# Fitting a minibinder to a sugar transferase

How can a small protein cover a surface that mixes oily side chains, backbone hydrogen-bonding groups and positive charges? It has to shield the nonpolar parts from water without leaving the polar ones unpartnered. Here that surface belongs to UDP-N-acetylglucosamine--LPS N-acetylglucosamine transferase from Sphingosinicellaceae, possibly just one domain of it.

Target: MGKRVLAIASGGGHFIQLMRLSPAWDGHAVSIAAVDPTSRALVGDVPFFTFRDVSRADWWRIPAATLDIAAILLKVRPQVIITTGALPGLIAATLARPFGCKSLWVDSIANS

Starting binder, 63 residues: MTDEELIKKTIKQLKKLKKEQNRESGKGQTYIIRYRDDNDKVVYAKLKPWGDDDDIEFEEEED

Predicted structure:
Amino acid sequence: MGKRVLAIASGGGHFIQLMRLSPAWDGHAVSIAAVDPTSRALVGDVPFFTFRDVSRADWWRIPAATLDIAAILLKVRPQVIITTGALPGLIAATLARPFGCKSLWVDSIANS
Amino acid sequence: MTDEELIKKTIKQLKKLKKEQNRESGKGQTYIIRYRDDNDKVVYAKLKPWGDDDDIEFEEEED
């Protein structure tokens, strides 16, 4: 009996790292949230959602991105959030915490 | 129960990725897994890219 899992990442390398973890989610009901809608081609037959990108360069867009992510959380109702970091992952984990949703942060530090 | 299973599978997958990266370049990444356990405590697991053993360090951190 699986759990509802939301895997969320910003674009670029964070999303690629997130998808490399996908075998860990076998047996769970996984939904994917990402910034780039073309990333849908990289996910299988799972629900896919997009949200507006937000970064330090456009910090004033945080309220809009927060609303996008909140809407995704209401639709998915995840029990676990898996993220590879960045601001969207923080927003999702923070918004979901009052609902008892657990978060799993996976981060990597490149060794040159 | 299911949360524990997910965490274990994630660690297993990261160990697999560590081995693949070592084969490709001889250099890898340090993976840090951070989660909140059933007692609402933050737990860290570090997977270092070097070494022969499972260099997994589990630490609790109050947050």
């Amino acid at each position: 009996m699986g759990k509802r899992v939301l895997a969320i990442a910003s674009g670029g390398g964070h999303f690629i790292q997130l998808m490399r973890l996908s075998p860990a989610w076998d047996g769970h009901a996984v939904s994917i949230a990402a910034v780039d809608p073309t990333s849908r081609a990289l996910v299988g037959d799972v629900p896919f959602f997009t949200f507006r990108d937000v970064s330090r360069a456009d910090w004033w867009r945080i309220p809009a991105a927060t609303l996008d992510i909140a809407a995704i959380l209401l639709k998915v109702r995840p029990q676990v959030i898996i993220t590879t970091g960045a601001l969207p992952g923080l927003i999702a984990a923070t918004l979901a915490r009052p609902f008892g949703c657990k978060s799993l942060w996976v981060d990597s530090i490149a060794n040159s | 129960m299911t949360d524990e299973e997910l965490i274990k599978k994630t660690i297993k997958q990261l160990k697999k990725l560590k081995k693949e990266q070592n084969r490709e370049s001889g250099k890898g990444q340090t993976y840090i897994i951070r989660y909140r356990d059933d007692n609402d405590k933050v737990v860290y697991a570090k997977l270092k890219p070097w070494g022969d053993d499972d260099d997994i360090e589990f630490e609790e951190e109050e947050d």

Every structure and every effect on binding here is computed, not measured. Each design swaps binder residues in the parent, the best sequence so far, and is compared with it. Residues belong to the binder unless marked as the target's. The starting binder has no reliable modelled position on the target.

## Design 1: T10Y

In which direction does T10Y push predicted binding?

Result: Downward. A small helix residue becomes a bulky aromatic. Neither version docks convincingly, so contacts cannot explain the drop, and we keep threonine.

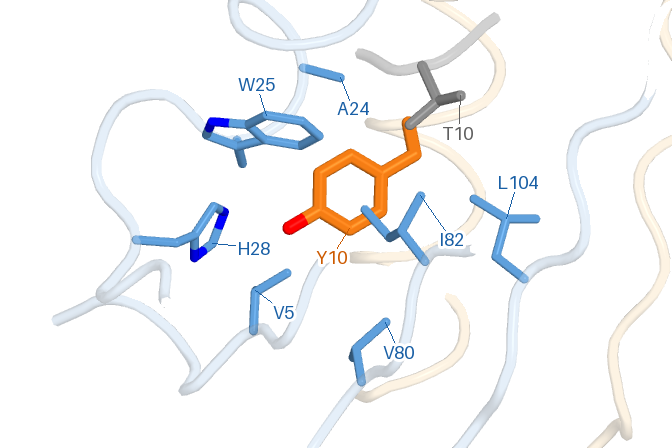
T10Y near target W25, I82 and L104, with the old side chain gray, the new one orange and target residues blue. Here and below, any dashes link polar atoms that lie close in one sampled model; only those that persist from model to model count as bonds in the text.

## Design 2: R36W

Is modelled binding tighter or looser after R36W?

Result: Neither, really. Exchanging a positive charge for a large ring on the first strand leaves the binder's placement just as uncertain. The parent stays.

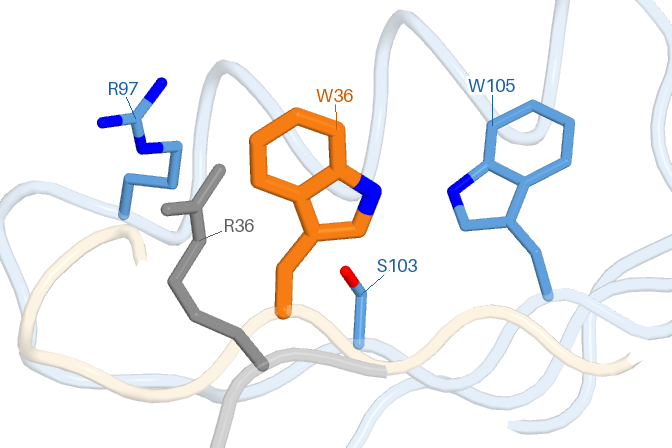
R36W with target R97, S103 and W105.

## Design 3: T2I/K9S/D38L

Is the target predicted to be bound less tightly after T2I/K9S/D38L?

Result: No, about equally tightly. Two loop residues turn hydrophobic and a helix lysine shrinks, yet no dependable interface appears. We set these swaps aside.

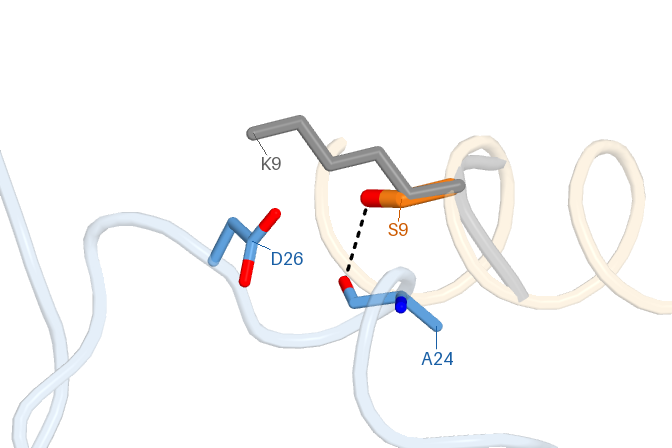
K9S with target A24 and D26.

## Design 4: Q13R/L14I/R36L

What is the expected affinity change for Q13R/L14I/R36L?

Result: None to speak of. The helix gains a charge and the first strand loses one, but there is still no trustworthy pose to interpret. The parent is unchanged.

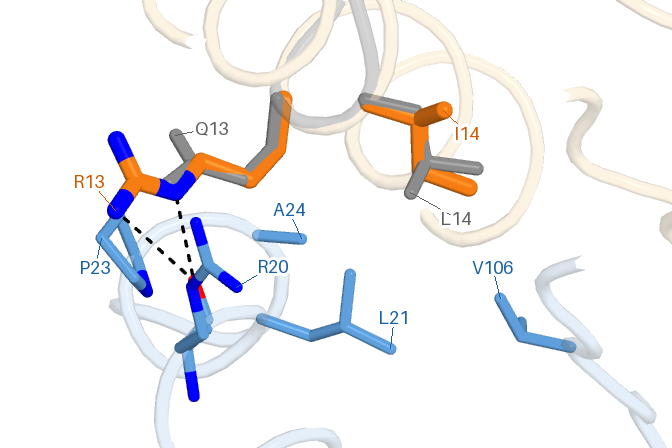
Q13R and L14I with target R20, L21, P23, A24 and V106.

## Design 5: L17V

Is the L17V variant predicted to bind worse?

Result: No, better. The binder now settles into a credible pose, with V17 on the helix resting against target R20. Arginine has a hydrocarbon stem that a small nonpolar neighbour can cover. Perhaps the shorter valine lets the helix approach more closely, though we have no reliable leucine pose for comparison. This becomes the parent.

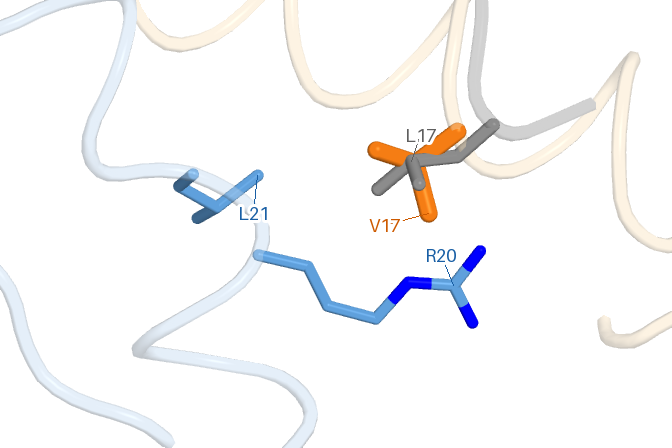
L17V with target R20 and L21.

## Design 6: D3N/G51Q/D55E

Which way does D3N/G51Q/D55E move computed binding?

Result: Upward. Near the start of the helix, D3 had a salt bridge with target K3. Neutral N3 hydrogen-bonds to that lysine and to the backbone of target Q79, while staying against target V80 and K102. I7 also reaches target S103.

Asparagine can donate a hydrogen bond, which charged aspartate cannot, and this may help. Loop positions 51 and 55 make no lasting contact before or after, but we cannot separate their effects. All three swaps go forward.

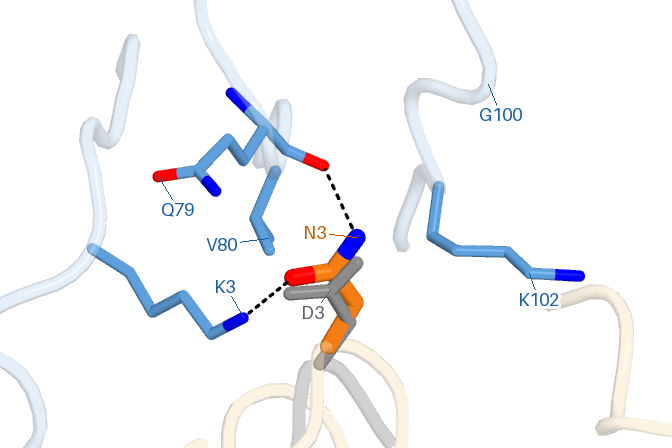
D3N with target K3, Q79, V80 and K102.

## Design 7: K9L

Should we expect tighter or looser binding after K9L?

Result: Neither, really. K9 lies against target A24, whereas leucine only grazes it. This helix position seems peripheral, with little to gain from a more hydrophobic side chain. Lysine stays.

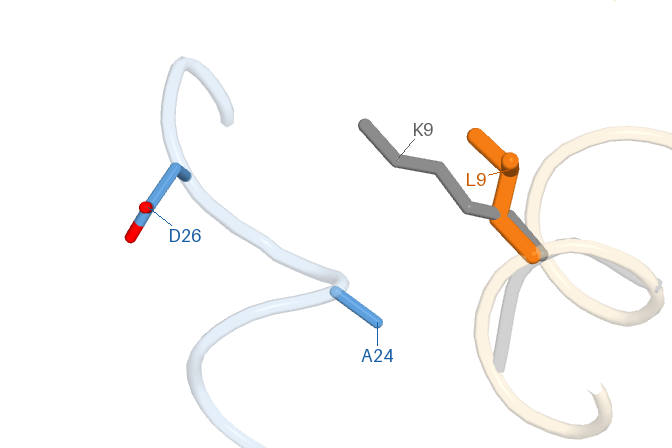
K9L with target A24 and D26.

## Design 8: I33V/D37N

Will the target be held less tightly in the model after I33V/D37N?

Result: No, more tightly. On the first strand, I33 sat against target V106, while V33 just brushes target L104, W105 and V106. Position 37 keeps its backbone hydrogen bond to target K102. Next door, D38 gains a salt bridge with that lysine, and I7 loses touch with target V80.

A smaller side chain and one less charge may let the strand sit more comfortably, but neither swap is tested alone. Both join the parent.

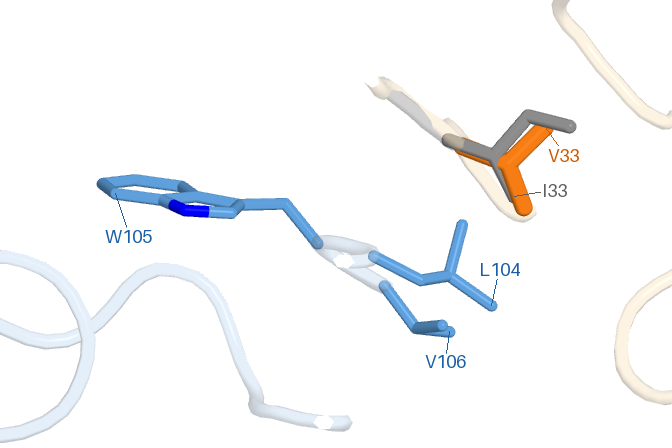
I33V with target L104, W105 and V106.

## Design 9: K9Y/Q13K

What affinity change is expected from K9Y/Q13K?

Result: A large decrease. Q13 hydrogen-bonded to the backbone of target R20 and nestled against target L21, P23 and A24. K13 retains only target A24, and Y9 finds no stable partner. Along the same helix, T10 loses target W25 and I7 loses target S103.

Since position 9 accepted leucine, the loss of glutamine's close fit is a plausible cause, although tyrosine could contribute. We discard both swaps.

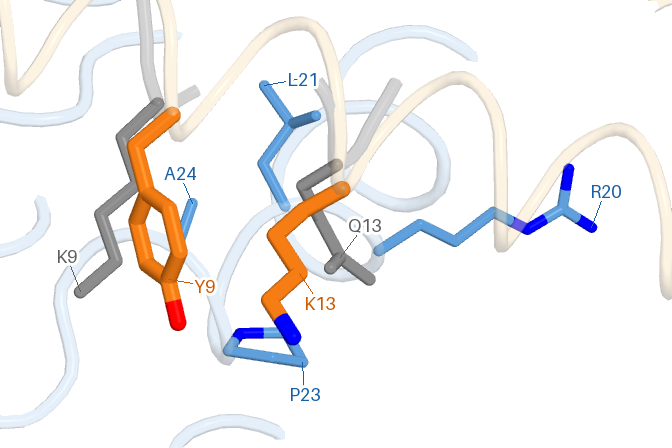
Q13K and K9Y with target R20, L21, P23 and A24.

## Design 10: I7Y/K9W

Is the I7Y/K9W variant expected to bind worse?

Result: Yes, far worse. I7 fitted against target K102, S103 and L104, but Y7 has no consistent contact. W9 leaves the neighbourhood of target A24 for target K3, V5, H28, V80 and I82, hydrogen-bonding to the histidine. N3 loses its hydrogen bonds.

The two large rings appear to displace the helix. New contacts can be a symptom of a poorer overall fit, and the parent stays.

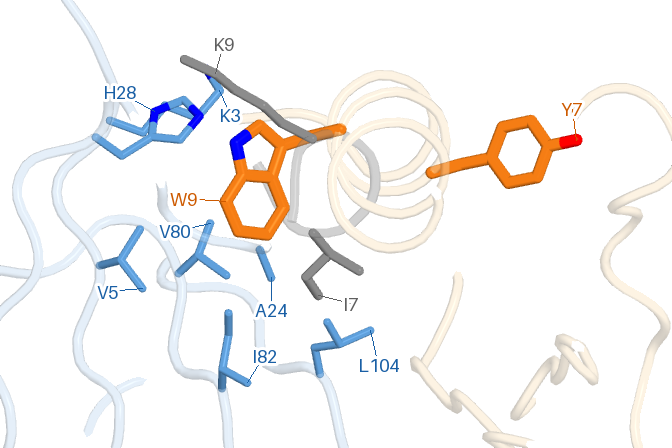
K9W and I7Y with target K3, V5, H28, V80 and I82, the old binder overlaid on the new pose.

## Design 11: N37H

In which direction does N37H push modelled binding?

Result: Downward. N37 made a backbone hydrogen bond to target K102, which H37 hardly reaches. N3 also lets go of target Q79, although I7 regains target V80. Histidine has the same backbone as asparagine, so its ring probably shifts the end of the strand. We keep N37.

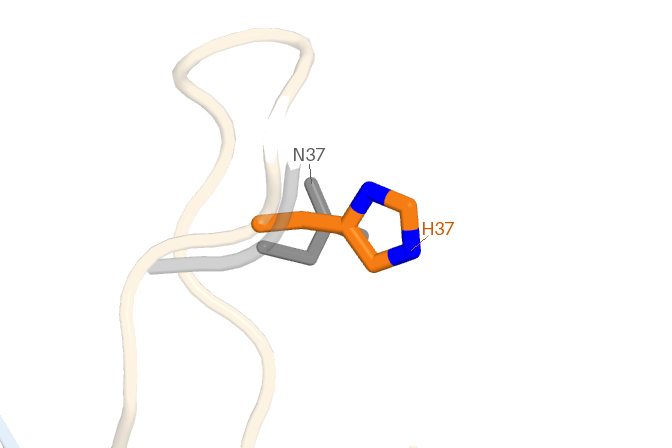
N37H, with no target residue near enough to be drawn.

## Design 12: V33L/P49N

Is predicted binding tighter or looser after V33L/P49N?

Result: Much looser. L33 presses against target L104, where valine made only light contact. Loop residue P49 skimmed target N111, and N49 loses even that. Farther off, N3 gives up its hydrogen bonds to target K3 and Q79.

Leucine is larger than valine and less suited to strands, while removing proline makes a loop more flexible. Either could disturb the fit, so neither swap is kept.

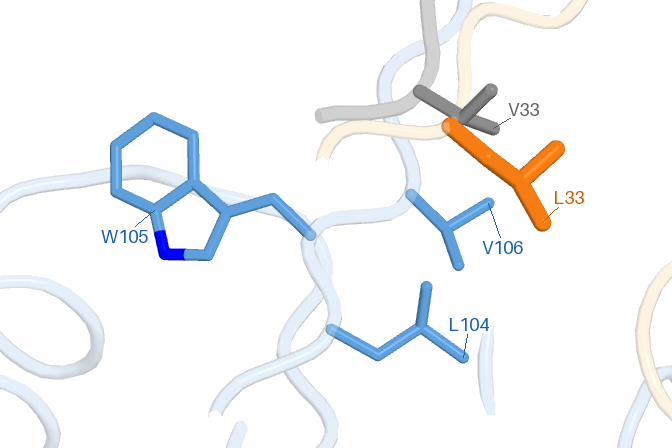
V33L with target L104, W105 and V106.

## Design 13: N3G

Is the target expected to be bound less tightly after N3G?

Result: No, about equally tightly. Glycine gives up both of asparagine's hydrogen bonds and only skims target K3, V80 and K102. N37 loses its bond to target K102 as well.

These bonds therefore look dispensable, and their loss alone is unlikely to explain the declines in designs 10 to 12. With no gain, N3 stays.

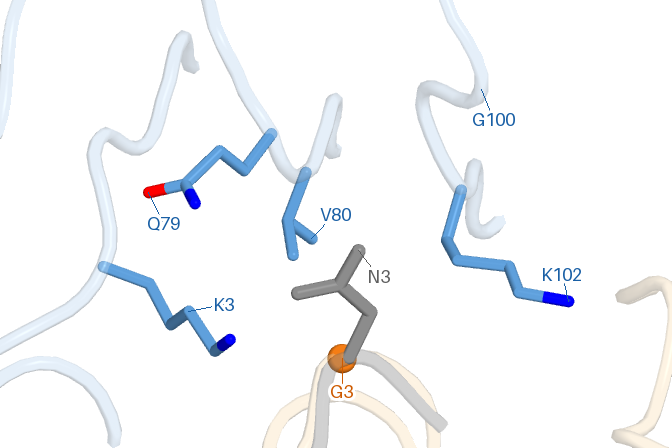
N3G with target K3, Q79, V80 and K102.

## Design 14: T10V/E20M

What is the expected affinity change for T10V/E20M?

Result: None to speak of. Valine resembles threonine in shape but lacks its hydroxyl. It loses the hydrogen bond and contact with target W25, keeps target L21, I82 and L104, and adds target A24. Farther along the helix, M20 abandons E20's salt bridge to target R20. The bridge from D38 to target K102 also goes.

Compact shape may matter more than polarity at position 10. The parent is retained.

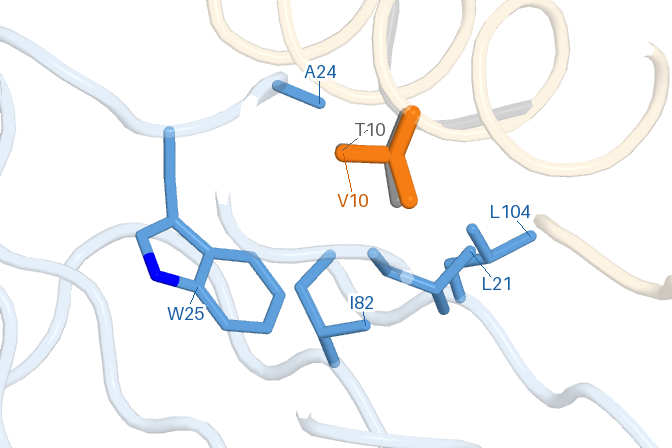
T10V with target L21, A24, W25, I82 and L104.

## Design 15: L6T/K9E/R36Y

Does the model have L6T/K9E/R36Y binding worse?

Result: Yes, worse. T6 keeps target H28 and V80 but loses leucine's reach to target K3, and E9 scarcely meets target A24. On the strand, Y36 replaces a like-charge encounter with target R97 by a hydrogen bond. Target K102 switches its salt bridge from D38 to D40.

The tyrosine looks helpful locally, so thinner helix packing may be the cost, but the effects are entangled. None of these swaps is kept.

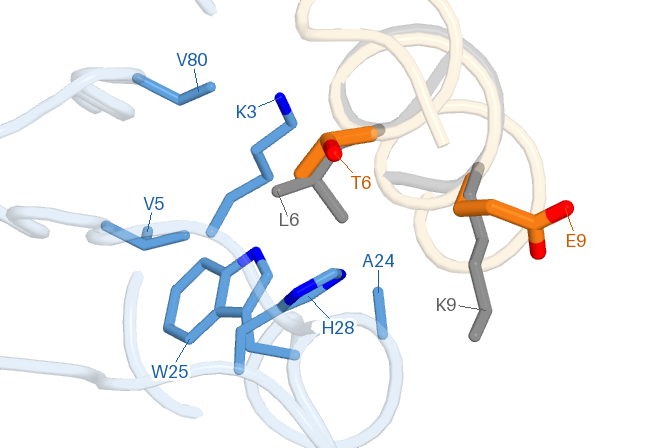
L6T and K9E with target K3, A24, H28 and V80.

## Design 16: E20K/D38E

Which way does E20K/D38E push predicted binding?

Result: Nowhere; it stays about level. K20 loses the salt bridge to target R20, E38 loses the one to target K102, and N37's backbone bond disappears. Exposed ion pairs compete with water, which may explain why these seem worth so little. We stay with the parent.

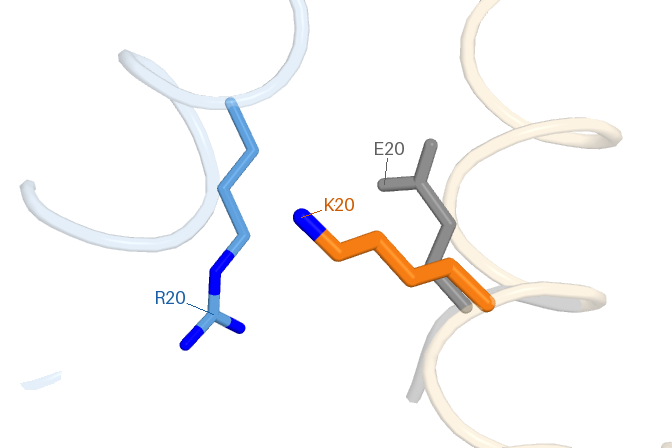
E20K with target R20.

## Design 17: E61V

Is computed binding tighter or looser after E61V?

Result: Tighter. Position 61, on the third strand, has no persistent target contact as either residue. Elsewhere, I7 regains target V80 and D38 loses its bridge to target K102.

These contacts do not explain the gain. Valine favors strands and may steady the binder's own sheet, but that is conjecture. E61V enters the parent.

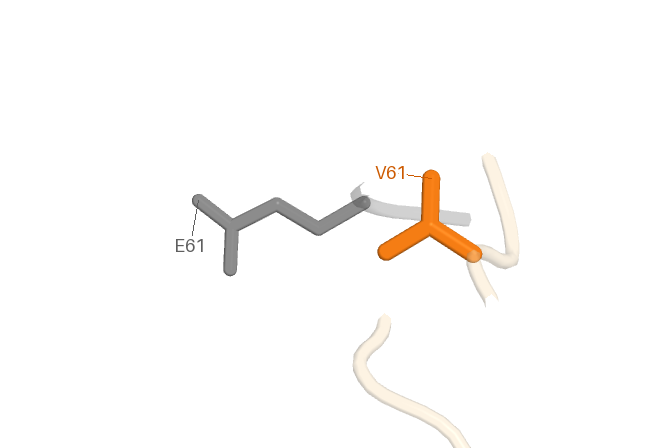
E61V, with no target residue close enough to show.

## Design 18: T2G/Q21D/R34M

Is the target predicted to be bound less tightly after T2G/Q21D/R34M?

Result: Yes, less tightly. Position 2 only grazes target K3 either way. D21 turns glutamine's hydrogen bond with target R20 into a salt bridge, but E24 loses its own bridge there. M34 preserves backbone pairing with target W105 while losing arginine's packing against it.

Q29 gains a hydrogen bond to target S108, yet L6 and T10 lose packing against target K3 and W25, respectively. Lost packing may outweigh the new polar contacts, though no swap is isolated. The parent stands.

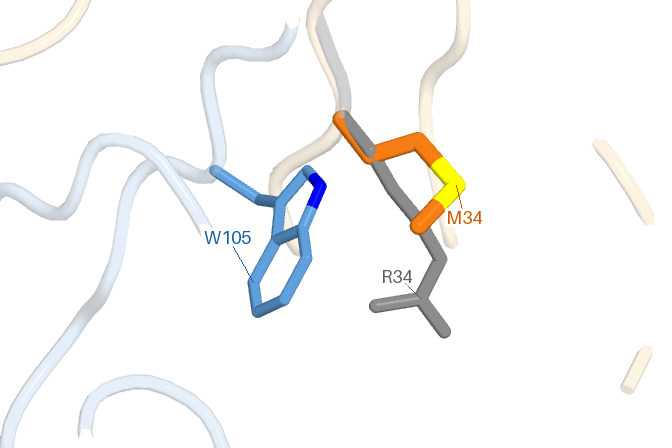
R34M with target W105.

## What does this target want?

The best sequence is design 17, which carries D3N/L17V/I33V/D37N/G51Q/D55E/E61V. It has a confidently modelled interface and far better predicted binding than the start.

Final binder: MTNEELIKKTIKQLKKVKKEQNRESGKGQTYIVRYRNDNDKVVYAKLKPWQDDDEIEFEEVED

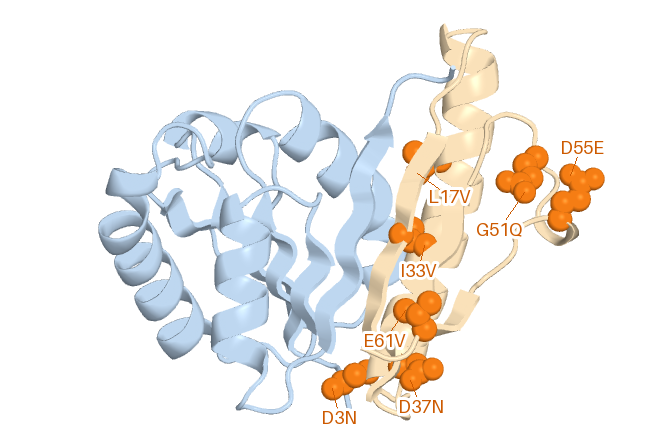
The final complex, with the target pale blue, the binder pale orange and side chains that differ from the start as orange spheres.

The predictions favor a helix and a strand working together. On the helix, aliphatic L6, I7, I11 and L14 cover target V80, L104, L21 and V106. Position 10 suits a compact threonine or valine. Q13 fits beside target L21 and bonds to the backbone of target R20, whose side chain lies by the small V17.

On the strand, T30, I32 and R34 pair through their backbones with target I109, D107 and W105. Y31 hydrogen-bonds to target Q17, Y35 covers target L104, and R34's long side chain lies against target W105. The best design has valine at 33, asparagine rather than histidine at 37, and valine at 61, away from the interface.

Polar contacts around the rim, at positions 3, 20 and 38, appear optional. The predictions argue against large aromatics at 7, 9 and 10, and against lysine at 13 or leucine at 33, though most of these were tried only in combination. Above all, they favor preserving the snug fit of helix and strand over adding bulk or salt bridges.